# Antibody Fv variants against type-4 uracil-DNA glycosylase

Target, type-4 uracil-DNA glycosylase: MPSLLLPGLKECQRCHLYQGATQVVPGDGTVLSSIVFVGEGPGREEDEQGKPFVGRAGQLLNKILADIGVQRQRIYITNTVKCRPPNNRTPFPKELEACSYWLDKELNLIRPKVVVALGSTAFSYFGGRNITRCRGQQIRIKDFILIPTFHPAYLLRNRRSAIYYKVVADILRAFKIIGDVAYDC

Starting Fv, with heavy (HC) and light (LC) chains each numbered sequentially: VH: QVQLQQSGPGLVKPSQTLSLTCGISGDSISSTDVMWNWLRQSPSRGLEWLGRTYYAKTWFNDYAVSMKSRITINPDTSRNQFSLQLNSVTPEDTAVYYCARLTQDYDEDGPIGFDVWGRGTLVTVSS VL: QSVLTQPPSASGTPGQRVTISCSGSSSNIGDHPVNWYQQVPGKPPKLLIYYDDERPSGVSDRFSGSKSGTSASLAISGLQSEDEADYYCEAADNSLGYGVFGGGTKLTVL

Backbone model:
């Protein structure tokens, strides 16, 4: 269990987000994964279920993974903040800074070859700006390659097929780097 | 039919506290799908967000960085209303003040926009 | 002073199509949905467009929004005298965590 590998996470009070959350939402998946997906934070369904990316945006991410032949259970997925921001507001910079402690620990424990940053908030954790210009780039970050792309929630609002396939291509590129490809049988 | 009814004095002397109240009808101040905001509008500064209050298991407040040292927004659940207090006002605080509801899109997991507004209250800060 | 830049004025004649621009940066328009508000003189603002291009119930389909990169645009087709108003764009900003407004555009119908 990812939560058993991060002592103190479930009791975390490093910022005020815990006050509005139902529970802490730990990262989910195998800690042996070569790929880590990082989103912004829990939404309503994630907060209620205690699992990341299980709401509508998470279901769309599952569809994208299925389109490239990857089962979600084969990746590790997490967020920059582990508590749902009250009323789904964007996390404030101080909340992101406080909660970065846990993402630092996840990345040091997993030591992925590739990290996919889903959206601008996740990209900013790695020092990135301008997700629109940078999406799909392969950015060397010390011990891994970072690939920024749009958050799946953006696709829910922007149903254009071109944007969808750009995100699919970005994610597929991440798996090509680690040798896990959609074309595995 | 959600409506916001603003009240409060239209004239405040410099260095005093500006106080306004916004009453809510057709919705609950404790609704978890909305945030309750104060904004203002002046010719020199345009439309400017000041802060908000909202309920999510407990009460939260967020304030504009520029206002943070002077502003307080309080909910009053018994009266279904929320207030604005702005301390140490100067003539630069002269503006039309609005309360507004910020609605969240439950399915899109984020704010839609300021969908209901009060009529506005002109507050003049003058000696 | 506005983080989001709009032209201070725009004009058109009845029946024409007018566009109003809103320029921002990667930290606001580039990363966040854009909303538009219409303000008739003497009245509060009214939500006109949200999430870049969605219309609330009761807003005419003559109003449309779009976004490209760090710029957004409001288009008004079939311009009518009732469209004479101030128009504001709004988007969240990464450094603040809350929405900022453009300086507004006064639309005059000639």

All structures and binding effects described here are model predictions, not experimental findings.

## HC CDR-H3 and CDR-H2

HC D107S ranks lower than the starting design. This CDR-H3 aspartate makes a backbone hydrogen bond to target R56, whereas serine only grazes that residue. Losing a negative charge beside an arginine may also matter.

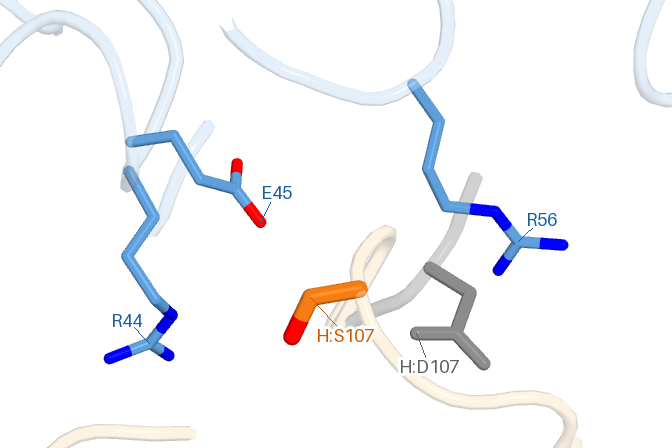
HC D107S near target R44, E45 and R56, with the old side chain gray, the new one orange and target residues blue. Dashes in these pictures mark polar contacts in a single prediction; a bond that most other predictions lack is treated as absent in the text.

Pairing HC A56S in CDR-H2 with HC D107T is expected to reduce affinity. Serine rests against target P86 as alanine does, while threonine gives up the bond to target R56. Neighboring HC E108 gains a hydrogen bond to the target R44 backbone but approaches the like-charged target E46. The two replacements cannot be separated here.

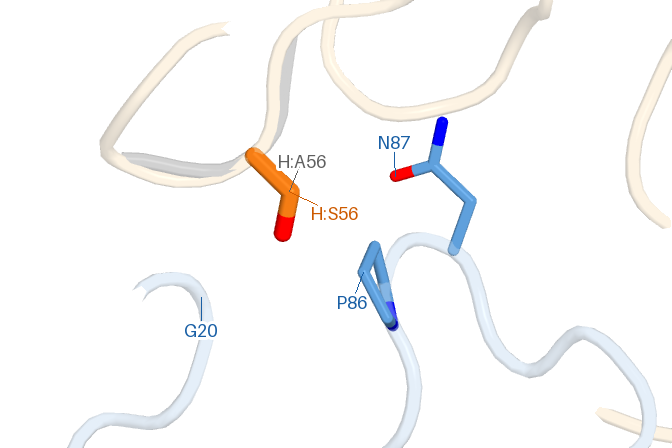
HC A56S with target G20, P86 and N87.

## The LC loops

With LC D52R in CDR-L2, the modelled interface deteriorates. The aspartate has no stable target contact, while arginine hydrogen-bonds to the backbone of target L156 and R157 and lies along R157 to R159. Its positive charge sits close to target R159, and repulsion plausibly outweighs the added contacts.

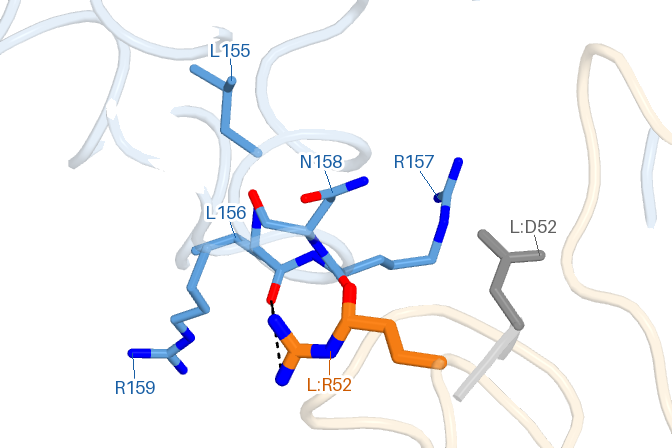
LC D52R beside target residues L155 through R159.

LC G97F, in CDR-L3, comes out behind in the prediction. Phenylalanine packs against target F92, which glycine only brushes, and LC D31 gains a bond to the target I131 backbone. However, HC T58 leaves target Q19 and HC D107 loses its bond to target R56, suggesting that the added bulk shifts the Fv.

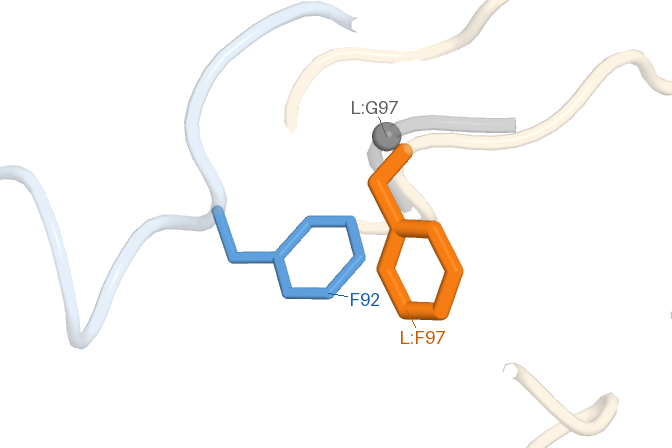
LC G97F with target F92.

The variant combining LC Y51M and LC L96P is a poorer predicted binder. Methionine keeps the CDR-L2 tyrosine's packing on target R157, and proline in CDR-L3 is as marginal to target F92 as leucine. The HC D107 bond to target R56 disappears again, but the contacts do not show which replacement is responsible.

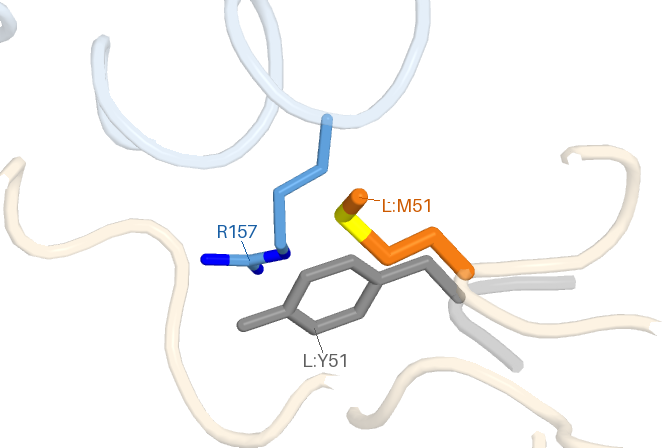
LC Y51M with target R157.

## CDR-H3, CDR-L3 and CDR-H2

HC E108P together with LC N94S is expected to enhance affinity, and both enter the working design. In CDR-H3, glutamate lies against target L156 and R157, whereas proline packs on target R56. The CDR-L3 serine, like the asparagine, only skims target P93, and it also brushes target R129.

HC D107 switches its backbone bond from target R56 to R157, HC Y55 gains one to target N87, and HC Y54 packs against target R89, although HC T58 loses target Q19. Proline may stiffen the loop in a useful shape, but neither replacement is tested alone.

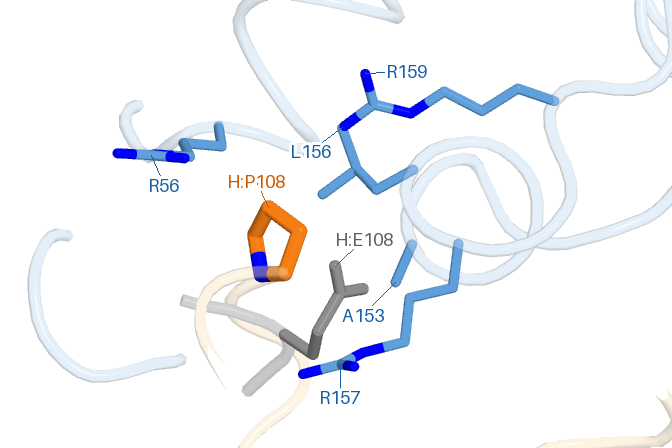
HC E108P among target R56, L156, R157 and R159.

The modelled interface improves with HC F60W, which is carried forward. The CDR-H2 phenylalanine covers target Q19, G20 and P86; tryptophan keeps Q19 and P86 and trades G20 for H16. Its larger ring probably spans this patch between helix and loop more fully. Elsewhere, HC D62 forms a salt bridge with target R89, and LC S26 a backbone bond with target N130.

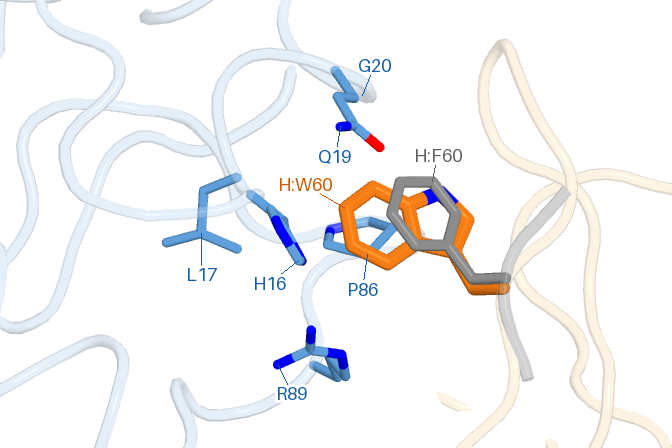
HC F60W with target H16, Q19, G20 and P86.

## Around target R157

HC P111I ranks about level with the working design and is not kept. The CDR-H3 proline only brushes target R157, and isoleucine finds no lasting contact. HC G110 and I112 lose their contacts with that arginine, while HC D109 gains a backbone bond to it. The HC D62 salt bridge also goes, with little apparent cost.

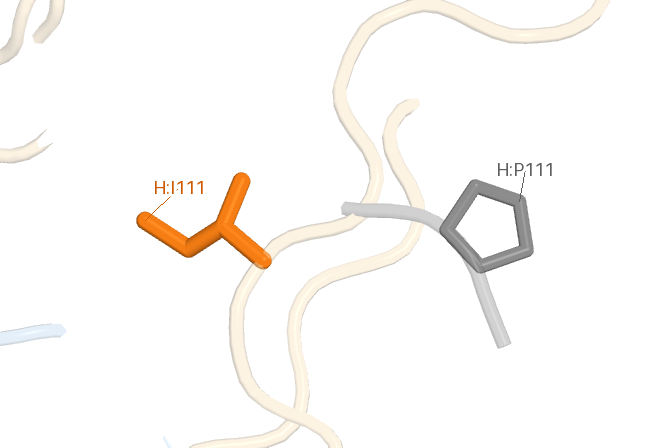
HC P111I, with the old binder overlaid on the new pose and no target residue close enough to draw.

LC E54N comes out ahead in the prediction and joins the working design. The CDR-L2 glutamate makes only glancing contact with target R157 to R159, whereas asparagine hydrogen-bonds to the R157 backbone. Even beside these arginines, a short, well-placed amide seems more useful than a loosely engaged negative charge.

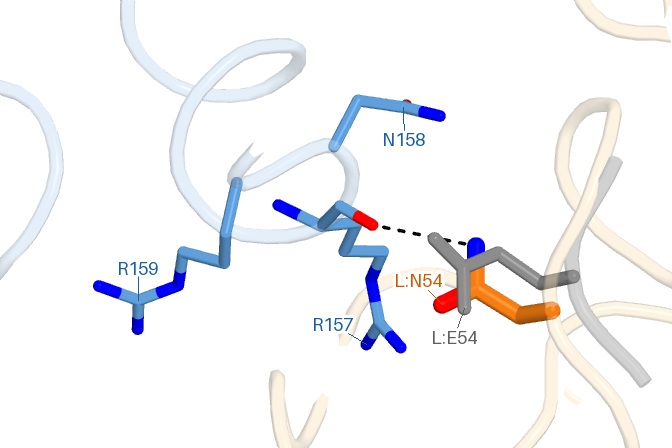
LC E54N with target R157, N158 and R159.

## CDR-H2, CDR-L1 and CDR-L3

On its own, HC A56S leaves predicted affinity essentially unchanged, so alanine stays. Both small side chains rest on target P86, and the hydroxyl adds no new bond. This points to HC D107T as the liability in the earlier pair, although the working design has changed since then.

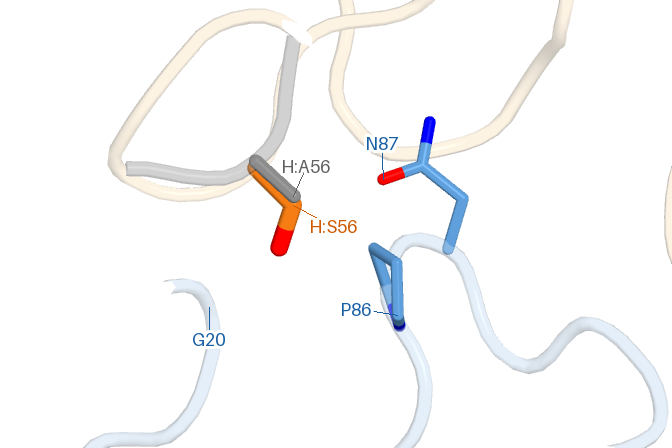
HC A56S beside target G20, P86 and N87.

HC W60R ranks far lower than the working design. Tryptophan packs against target H16, Q19 and P86, but with arginine no reliable pose emerges, so its contacts cannot be read. A flexible, charged chain is presumably a poor substitute for a broad ring, especially near target R89.

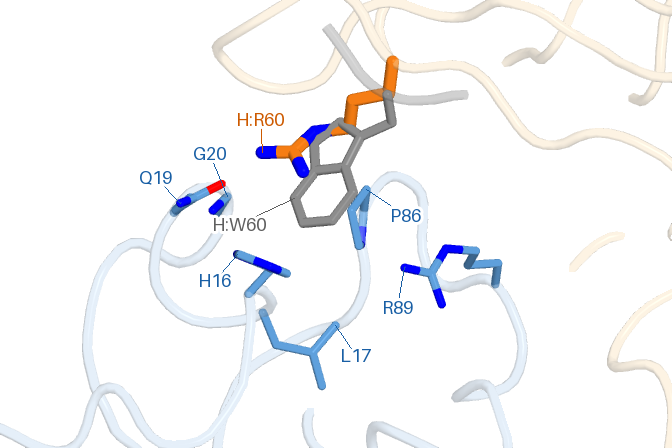
HC W60R with target H16, Q19, P86 and R89.

Combining HC W60S with LC G30E is expected to reduce affinity sharply. Serine holds none of the tryptophan's contacts. In CDR-L1, glycine makes backbone-to-backbone hydrogen bonds with target I131 and T132, whereas glutamate merely grazes target N130. LC S26 also loses target N130 and HC K57 loses target A21, though HC M35 gains target N87. Either the missing ring or crowding at the glycine site could account for the drop.

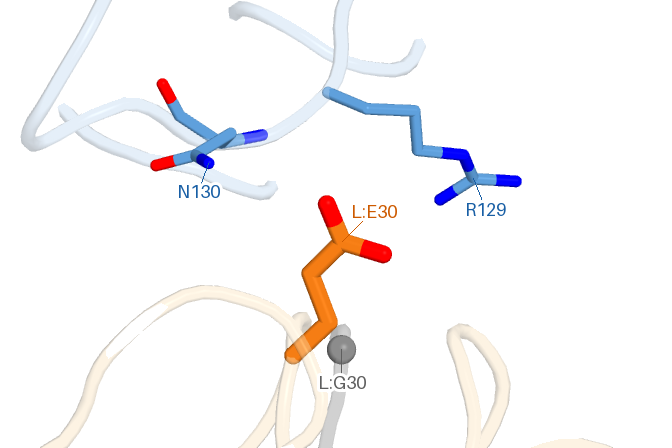
LC G30E near target R129 and N130, with the old binder overlaid on the new pose.

With LC D31P, the modelled interface deteriorates severely. In the working design, this CDR-L1 aspartate makes a backbone bond to target S120, packs against S120 and R129, and hydrogen-bonds to the backbone of target N130 and I131. Proline, lacking both a carboxylate and a backbone NH, retains only the S120 packing. The backbone-to-backbone bonds of LC S26 and G30 vanish too, suggesting that the aspartate anchors the whole loop.

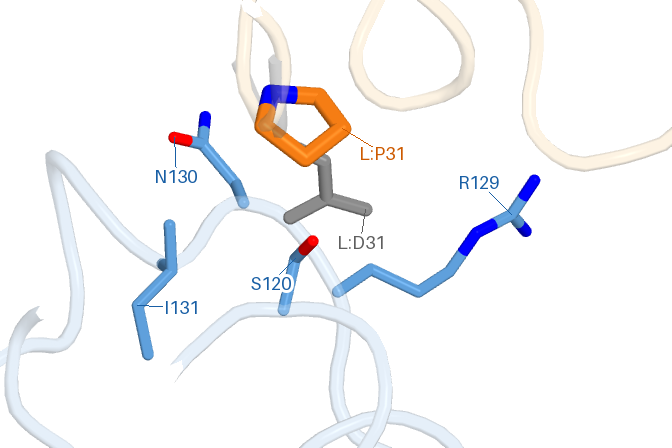
LC D31P with target S120, R129, N130 and I131.

HC W60F with LC G97I yields a poorer predicted binder. Phenylalanine touches target G20 and P86, giving up H16 and Q19. Isoleucine packs on target F92, which glycine only skirts, and LC S26 loses its backbone bond to target N130. The result agrees with the earlier single replacements, which favor tryptophan at HC 60 and disfavor bulk at LC 97, but does not apportion the loss.

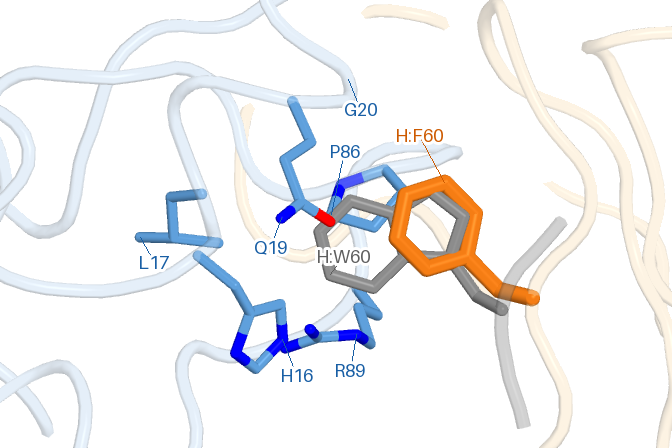
HC W60F with target H16, Q19, G20 and P86.

## The whole interface

The best design carries HC F60W, HC E108P, LC E54N and LC N94S. It is a far better predicted binder than the start, with a confidently modelled interface.

Its sequence: VH: QVQLQQSGPGLVKPSQTLSLTCGISGDSISSTDVMWNWLRQSPSRGLEWLGRTYYAKTWWNDYAVSMKSRITINPDTSRNQFSLQLNSVTPEDTAVYYCARLTQDYDPDGPIGFDVWGRGTLVTVSS VL: QSVLTQPPSASGTPGQRVTISCSGSSSNIGDHPVNWYQQVPGKPPKLLIYYDDNRPSGVSDRFSGSKSGTSASLAISGLQSEDEADYYCEAADSSLGYGVFGGGTKLTVL

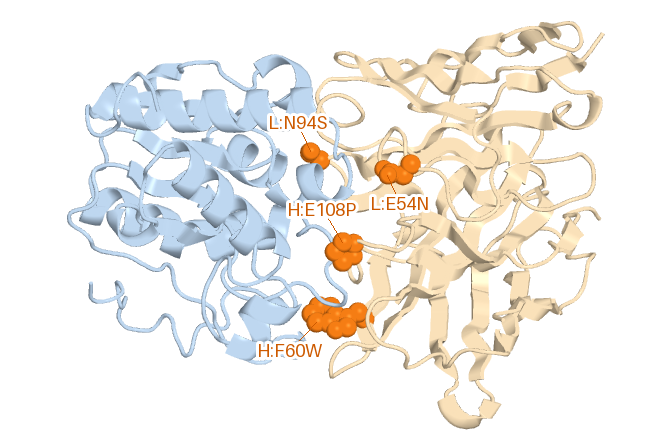
The final complex, with the target pale blue, the binder pale orange and side chains that differ from the start as orange spheres.

Against this target, the predictions favor a large aromatic at HC 60, with tryptophan covering target H16, Q19 and P86. Nearby, HC Y54 hydrogen-bonds to target R89, and either alanine or serine fits at HC 56. In CDR-L1, they favor keeping LC G30 and D31, a glycine and an aspartate that bond closely to the backbone of target N130 to T132.

Target R157 is the other hub, held by HC D105, D107, G110 and I112 and by LC Y51 and N54. Here the models prefer aspartate at HC 107 and a neutral amide at LC 54. Proline at HC 108 packs on target R56, though its support comes only in combination with LC S94.

The predictions argue against arginine at LC 52 or HC 60, proline at LC 31, small hydroxyl side chains at HC 107, and bulk at LC 97, even where such a replacement adds contacts.